# Designing a nanobody against a Bradyrhizobium SDR oxidoreductase

The target is an SDR family NAD(P)-dependent oxidoreductase from Bradyrhizobium.

Target sequence, possibly a single domain: MNDRFKDKVIIVTGAGNGIGAAAARRFHGEGAIVVLNGRREFKLAEVGAELGTDRCMIRSGDVSIAEDVESLVANVVQRFGRIDILVN

Starting nanobody, numbered sequentially along the chain: QVQLVESGGGLVQAEGSLRLSCLVSGDIFAFFDLGWYRQAPGKQREFVARIDQFDDTKYADSVRGRFTISKDNSKKTLYLQMGSLQPEDTAVYYCRLDSVRSYWGQGTQVTVSS

Predicted complex (target, then binder):
Amino acid sequence: MNDRFKDKVIIVTGAGNGIGAAAARRFHGEGAIVVLNGRREFKLAEVGAELGTDRCMIRSGDVSIAEDVESLVANVVQRFGRIDILVN
Amino acid sequence: QVQLVESGGGLVQAEGSLRLSCLVSGDIFAFFDLGWYRQAPGKQREFVARIDQFDDTKYADSVRGRFTISKDNSKKTLYLQMGSLQPEDTAVYYCRLDSVRSYWGQGTQVTVSS
Repeated sequence: MNDRFKDKVIIVTGAGNGIGAAAARRFHGEGAIVVLNGRREFKLAEVGAELGTDRCMIRSGDVSIAEDVESLVANVVQRFGRIDILVN
Repeated sequence: QVQLVESGGGLVQAEGSLRLSCLVSGDIFAFFDLGWYRQAPGKQREFVARIDQFDDTKYADSVRGRFTISKDNSKKTLYLQMGSLQPEDTAVYYCRLDSVRSYWGQGTQVTVSS
């Protein structure tokens, strides 16, 4: 298995479907800690259930809203101590 | 829609034990904070225990050492093992799931007789 992103903390916006979900799967499969972000919590939960709870966190929100972005960043840093990559 | 259904309540004598279960419908179970709260007659609902997605737990002081929270992600079930029960533990027990919003069960009655 390729651990290209081992220990990297990656926030994926729009992670509930489409390109975002595909990116989350790929980063997770390459060893990353992935944070699934998007407006539709149920869609994020579907992706999360596929990846499992290992190295996966869900934080729903709307990235166009400053308070949601601030909360997302704060929660990720509190849990993992860093953010390495943001995928839009 | 997320639904939480508690079970396992009942009547038990002091110093006895009960195990409560909370079945959660939907796929969000494993990723969010889960907990138990209780409400005795005439009192406000109070925190009992919680467990997060990383299995970190917290307990109210009044139950620490006597109650154990756990979960089974494959069964989407939250548990509360209650030991050394006392009449003061008599309450309706509610399970709770915290995501963007809080979801509550309907509660299960626990009655501890002397």

Every structure and effect on binding here is a computed prediction, perhaps a reasonable guess but never a measurement.

## CDR2 and CDR3

The first design puts histidine in place of the binder's Asp52, a CDR2 residue that forms a salt bridge with target Arg79. The modelled interface deteriorates, and no reliable pose emerges. Histidine cannot supply a negative charge, which the starting arrangement may depend on. The starting nanobody remains the parent, the best design so far and the base for further changes.

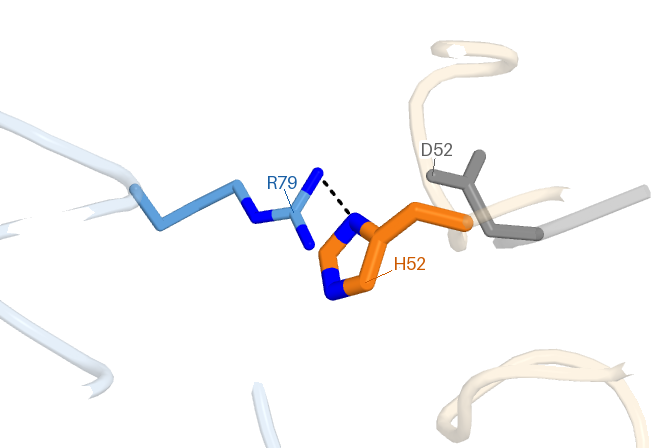
Histidine in place of Asp52 near target Arg79, with the old side chain gray, the new one orange and target residues blue. Here and below, any dashes link polar atoms that lie close in one sampled model; some don't hold up in repeat predictions, and the text doesn't count them.

Next come leucine in place of Phe54 in CDR2, and aspartate in place of Ser99 and leucine in place of Val100 in CDR3. Phe54 rests against target Met57 and Arg79, while Ser99 and the Val100 backbone hydrogen-bond to target Glu41. The modelled interface improves, making this the new parent.

The pose shifts. Leu100 packs against target Arg59, Ser60, Asp68, Ser71 and Leu72, with a backbone hydrogen bond to Ser71. Asp99 hydrogen-bonds to target Ser60 but lies near the like-charged Glu41, and Leu54 only grazes target Thr53. The binder's Asp27 now meets target Glu41, while its Asp52 loses the salt bridge. Better seating of CDR3 may explain the gain, though no change is isolated.

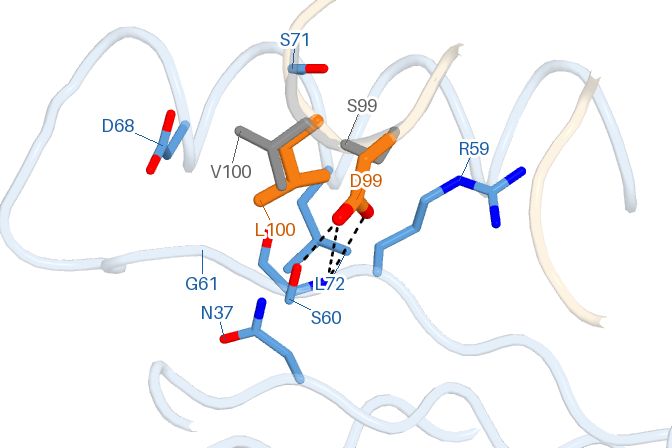
Leucine in place of Val100 and aspartate in place of Ser99 near target Arg59, Ser60 and Leu72, with the old binder laid onto the new pose.

Serine then goes in place of both Asp99 and Leu100, which touch target Arg59 and Ser60, with Leu100 also reaching Leu72. The modelled interface deteriorates sharply, leaving no dependable pose. A small polar side chain probably cannot cover the surface that leucine does, although the two changes cannot be separated here.

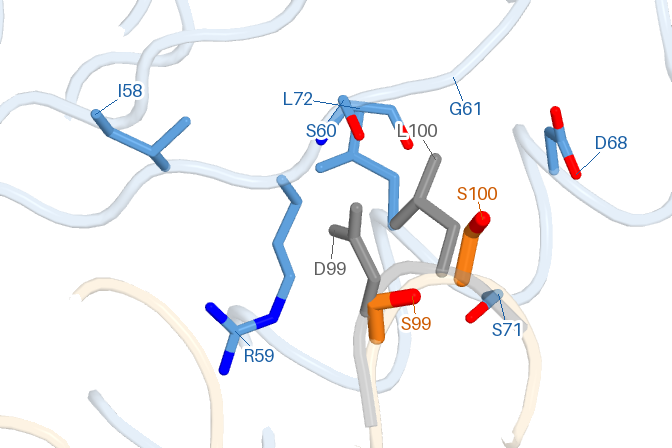
Serine in place of Asp99 and Leu100, overlaid on the parent's pose near target Ser60, Ser71 and Leu72.

## CDR1 and its neighboring loops

Another design has lysine in place of Gly26 and tyrosine in place of both Phe31 and Phe32. Gly26 and Phe32 only brush target Glu41, whereas Phe31 nestles against target Gly48, Gly52, Thr53, Cys56 and Ile58. The modelled interface deteriorates badly, with no trustworthy placement. A hydroxyl at position 31 could crowd that site, but the other changes may contribute.

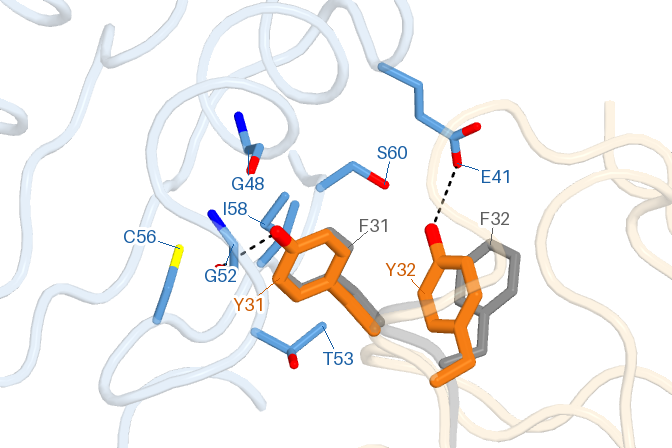
Tyrosine in place of Phe31 and Phe32, with target Glu41, Gly48, Gly52 and Ile58.

Isoleucine in place of Phe31 alone alters the same contact, between target Gly48 and Ile58. Again the modelled interface deteriorates greatly and the pose is uncertain. Being hydrophobic is apparently not enough. Glycines leave the target's backbone exposed, and a flat ring probably lies against it better than a short, branched side chain.

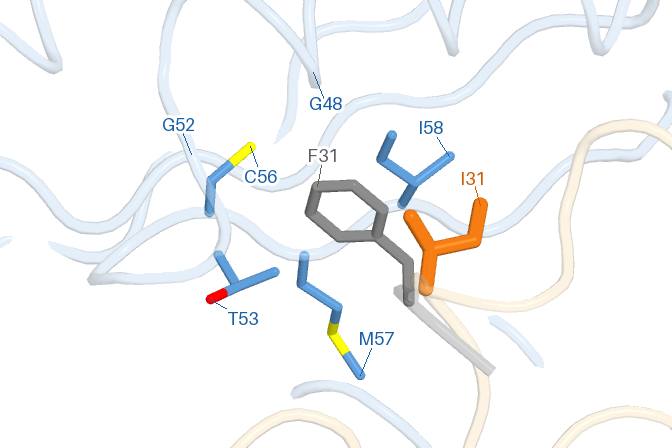
Isoleucine in place of Phe31, overlaid on the parent's pose near target Gly48, Gly52 and Cys56.

The next design combines leucine in place of Ile28, isoleucine in place of Asp52 and leucine in place of Arg101. Ile28 contacts target Glu41, Ala45 and Ile58, Asp52 hardly reaches target Arg79, and Arg101 forms a salt bridge with target Asp68. A large deterioration of the modelled interface follows, without a credible pose. Leucine cannot make Arg101's salt bridge, which is one possible cause.

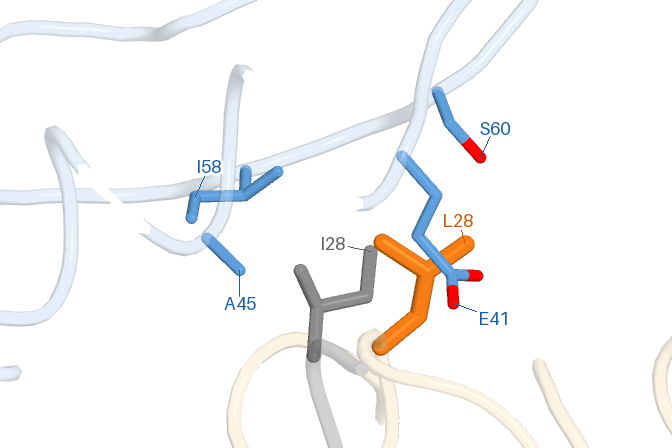
Leucine in place of Ile28, overlaid on the parent's pose near target Glu41, Ala45 and Ile58.

Leucine in place of Phe31 comes with phenylalanine in place of Leu100 and tyrosine in place of Arg101. The old residues meet the target's glycine-lined patch, Leu72 and Asp68, respectively. The modelled interface deteriorates severely, and the binder has no clear position. A ring and a charge are removed while CDR3 is reshaped, and any of these could be responsible.

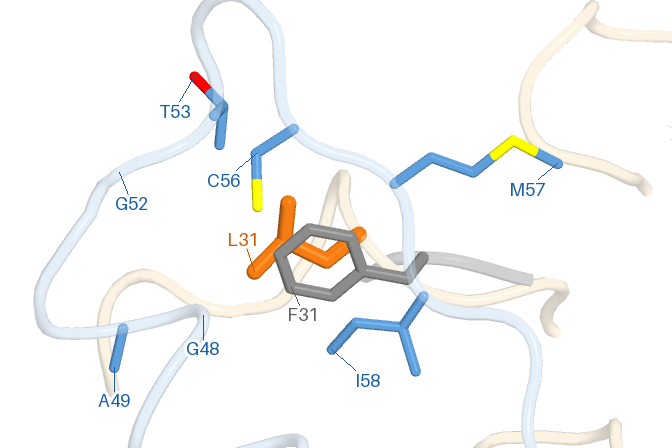
Leucine in place of Phe31, with target Gly48, Gly52, Cys56 and Ile58.

Now tyrosine goes in place of Ala30, glutamine in place of Leu100 and lysine in place of Arg101. Ala30 skims target Thr53, Leu100 packs beside target Leu72, and Arg101 pairs with target Asp68. The modelled interface deteriorates heavily, yielding no firm pose. Keeping a positive charge at 101 does not suffice, perhaps because glutamine brings a polar amide to a site that suits hydrocarbon.

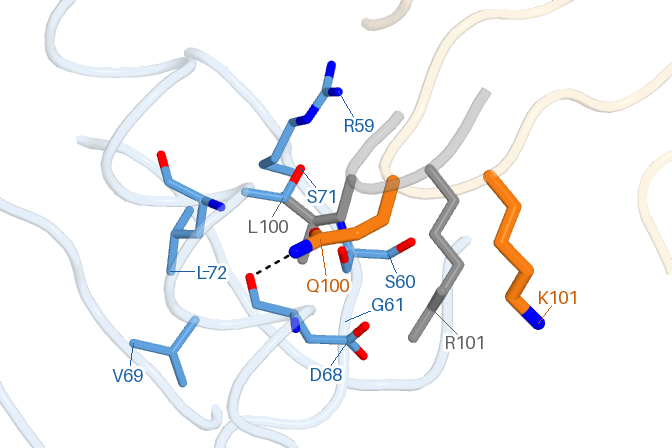
Glutamine in place of Leu100 and lysine in place of Arg101, with target Asp68, Ser71 and Leu72.

Within CDR1, a design carries glutamine in place of Asp27, serine in place of Ala30 and aspartate in place of Phe31. Asp27 leans on target Glu41 and Phe42, Ala30 grazes target Thr53, and Phe31 covers the glycine-lined patch. Here the modelled interface deteriorates steeply, with no reliable pose. Burying a carboxylate where the ring sits is a likely cost.

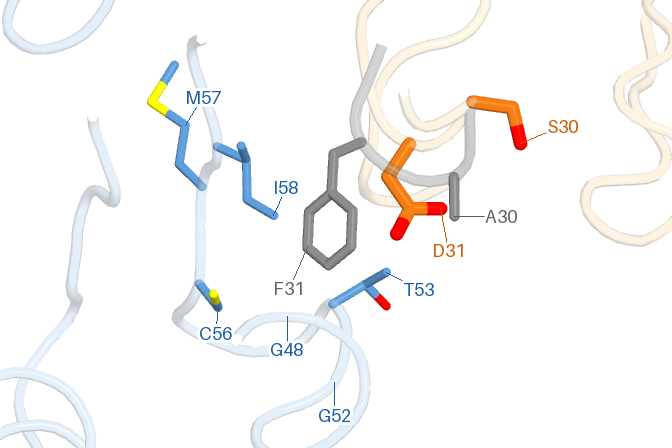
Aspartate in place of Phe31 and serine in place of Ala30, overlaid on the parent's pose near target Gly52, Thr53 and Ile58.

## Around the target's Glu41 and Thr53

Tyrosine in place of Phe32 is then tested by itself, where the parent's ring makes only glancing contact with target Glu41. The modelled interface improves greatly, and this becomes the parent. Tyr32 hydrogen-bonds to that glutamate, presumably because its added hydroxyl offers the carboxylate a donor. The earlier design containing Tyr32 therefore probably suffered from its other changes.

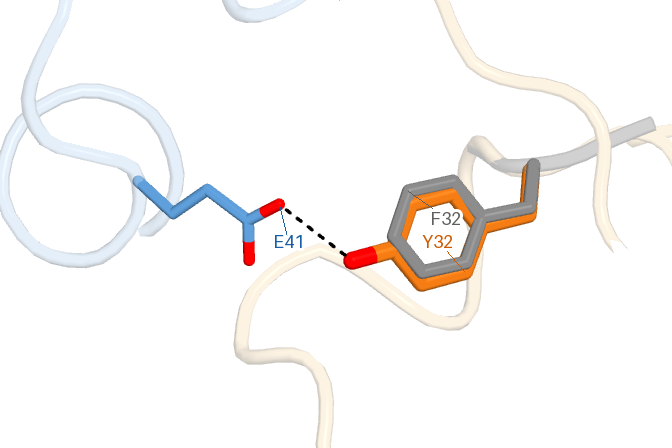
Tyrosine in place of Phe32 beside target Glu41.

In CDR2, tyrosine goes in place of Leu54, which now packs against target Thr53. The modelled interface is essentially unchanged, so leucine stays. Tyr54 hydrogen-bonds to the backbone of target Thr53, but the binder's Gln53 stops packing there, and the two effects may cancel.

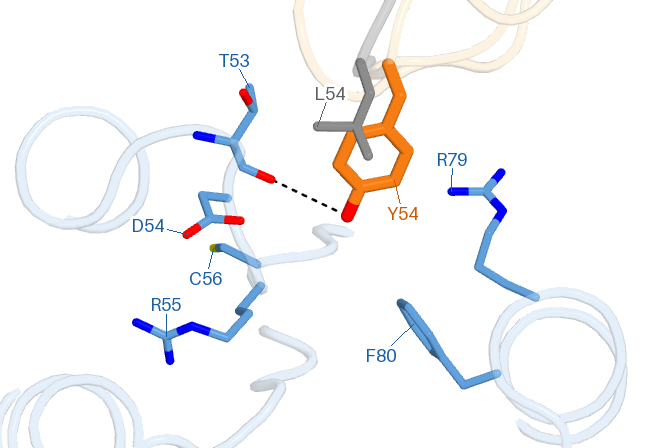
Tyrosine in place of Leu54, with target Thr53, Cys56 and Arg79.

Leucine in place of Asp27 is paired with asparagine in place of Asp99. Both aspartates lie near the negative charge of target Glu41. Asp27 also makes a backbone hydrogen bond to it and touches target Phe42, while Asp99 bonds to target Ser60. The modelled interface deteriorates markedly.

Leu27 still touches target Glu41 but loses Phe42, and Asn99 keeps the hydrogen bonds with less packing. The binder's Ile28 takes over the backbone bond and leaves target Ile58. This disturbed fit seems to outweigh any relief from charge repulsion.

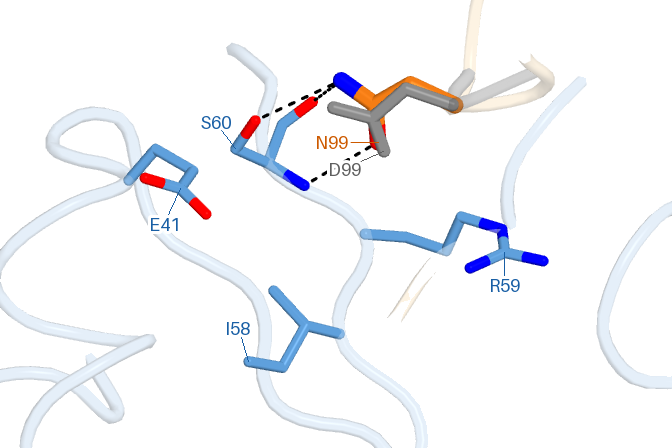
Asparagine in place of Asp99, with target Glu41, Arg59 and Ser60.

## Along the target's strand from Cys56 to Arg59

The following design has serine in place of Asp99 and alanine in place of Leu100, which pack against target Arg59 and Ser60, with Leu100 extending to Ser71 and Leu72. The modelled interface deteriorates by a wide margin. Both new residues make only faint contact, the binder's Arg101 loses its salt bridge to target Asp68, and its Asp27 loses its hold on target Glu41. Shrinking the leucine plausibly loosens the whole arrangement.

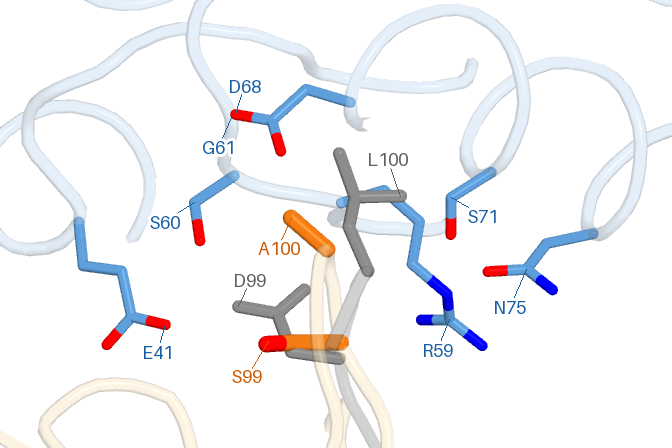
Alanine in place of Leu100 and serine in place of Asp99, with target Arg59, Ser60 and Ser71.

Serine in place of Ala30 is combined with tryptophan in place of both Phe31 and Leu100. Ala30 just reaches target Thr53, while the other two fill the sites beside target Ile58 and Leu72. The modelled interface deteriorates drastically, and no convincing pose remains. Tryptophan may be too bulky for either site or both.

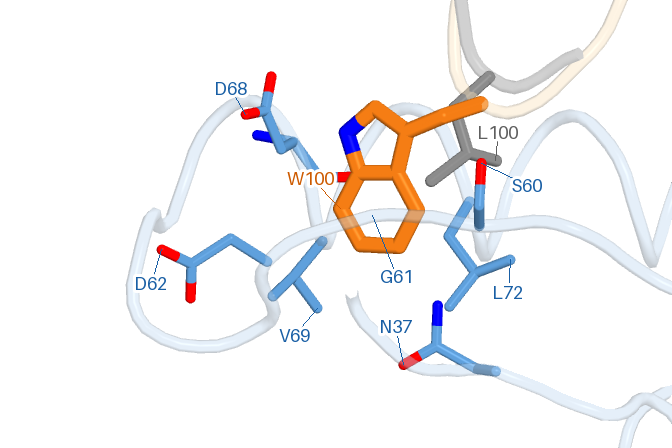
Tryptophan in place of Leu100, with target Ser60, Asp68 and Leu72.

Lysine goes in place of both Gln53 and Arg101, with tyrosine in place of Asp99. Gln53 hydrogen-bonds to target Arg79 and the backbone of target Thr53 and Cys56, Asp99 bonds to target Ser60, and Arg101 pairs with target Asp68. Once more the modelled interface deteriorates sharply, without a settled pose. Lysine at 53 could be repelled by target Arg79, and tyrosine at 99 could be crowded.

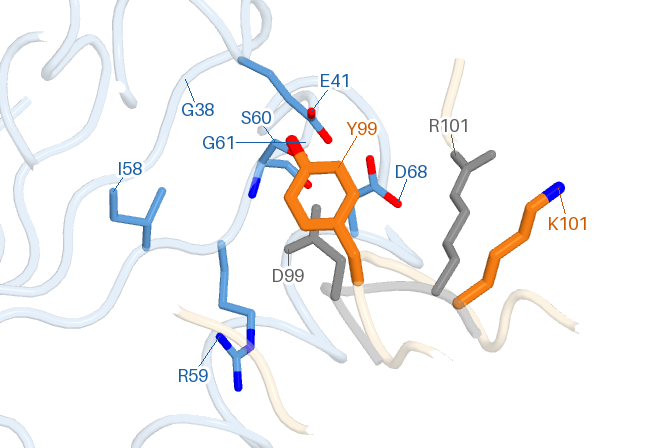
Tyrosine in place of Asp99 and lysine in place of Arg101, overlaid on the parent's pose near target Arg59, Ser60 and Asp68.

Alanine in place of Ile28 accompanies serine in place of Asp99. Ile28 packs against target Glu41, Leu44, Ala45 and Ile58, and Asp99 bonds to target Ser60 close to Glu41. The modelled interface improves, and both changes carry forward.

Ala28 still touches target Glu41 and Ile58, Ser99 makes only light contact, and the binder's Tyr32 now packs against Glu41 too. Less bulk and less negative charge may help that tyrosine settle. Serine is evidently tolerated at 99, which points to the loss of Leu100 as the trouble in the earlier serine designs.

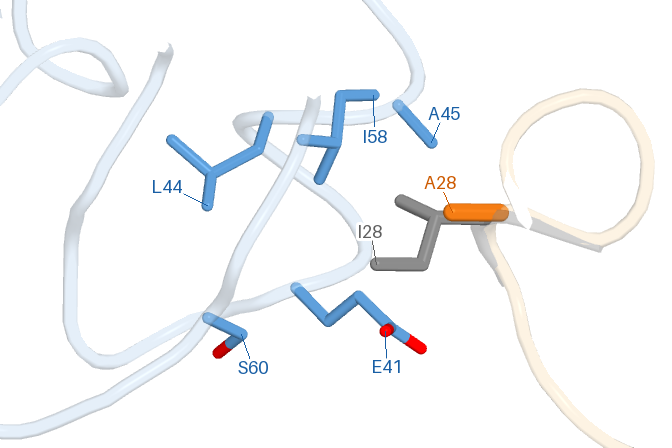
Alanine in place of Ile28, with target Glu41, Ala45 and Ile58.

Proline in place of Gln53 alters the residue that hydrogen-bonds to target Thr53, Cys56 and Arg79. The modelled interface deteriorates substantially. Pro53 merely rests on target Met57, and the binder's Leu100 loses its backbone bond to target Ser71. Proline lacks glutamine's amide, which probably helps hold the binder in register.

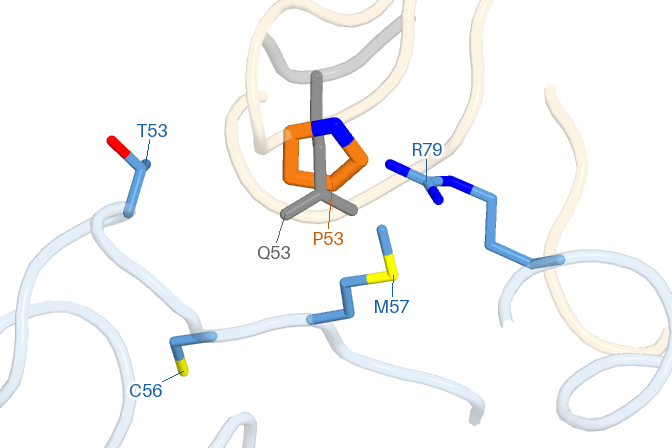
Proline in place of Gln53, with target Thr53, Cys56, Met57 and Arg79.

Another design brings proline in place of Ala30, glutamate in place of Asp55 and glutamine in place of Ser99. Ala30 brushes target Thr53, Asp55 has no lasting contact, and Ser99 lightly touches target Ile58, Arg59 and Asn75. The modelled interface improves, and all three changes are kept.

Gln99 hydrogen-bonds to target Arg59 and the backbone of target Ile58, while Pro30 and Glu55 add no contacts. Glutamine's longer reach is the most visible explanation, although proline could also stiffen CDR1.

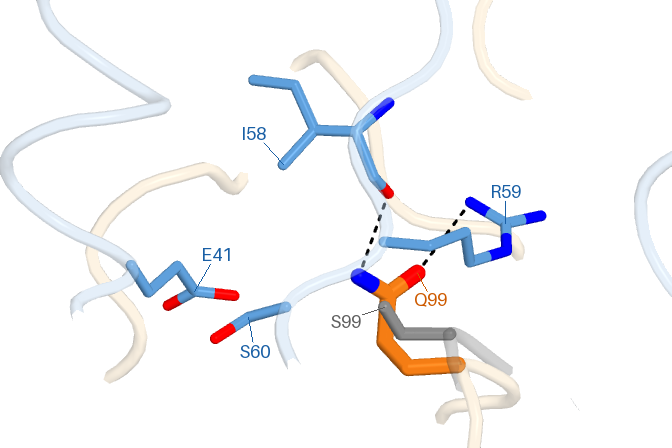
Glutamine in place of Ser99, with target Ile58, Arg59 and Ser60.

## The whole interface

That last design is the best overall, with a confidently modelled interface that improves greatly on the start. Its new residues are Ala28, Pro30, Tyr32, Leu54, Glu55, Gln99 and Leu100.

Final sequence: QVQLVESGGGLVQAEGSLRLSCLVSGDAFPFYDLGWYRQAPGKQREFVARIDQLEDTKYADSVRGRFTISKDNSKKTLYLQMGSLQPEDTAVYYCRLDQLRSYWGQGTQVTVSS

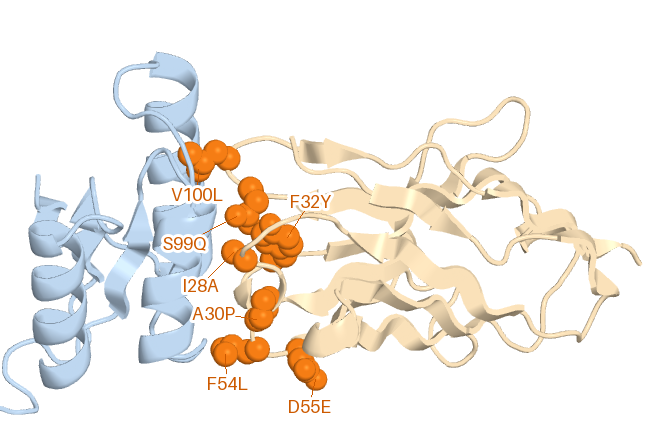
The final complex, with the target pale blue, the binder pale orange and side chains that differ from the start as orange spheres.

The predictions favor two closely fitted hydrophobic anchors on the binder: phenylalanine at 31 against the target's glycine-lined patch, and leucine at 100 beside target Leu72. Smaller, larger and polar replacements all fare poorly, although only isoleucine at 31 is tested alone.

Around these, they favor hydrogen-bonding side chains: tyrosine at 32 for target Glu41, glutamine at 53 for the target's Thr53 and Cys56 backbone and Arg79, and, less certainly, glutamine at 99 for target Ile58 and Arg59. The final model also pairs the binder's Arg101 with target Asp68, and its Asp33 with target Arg59 and Arg79. Position 28 accepts a small residue, and 54 takes leucine or tyrosine.

The predictions argue against reshaping either anchor, placing proline at 53, or removing Asp27 merely because it sits near a like charge.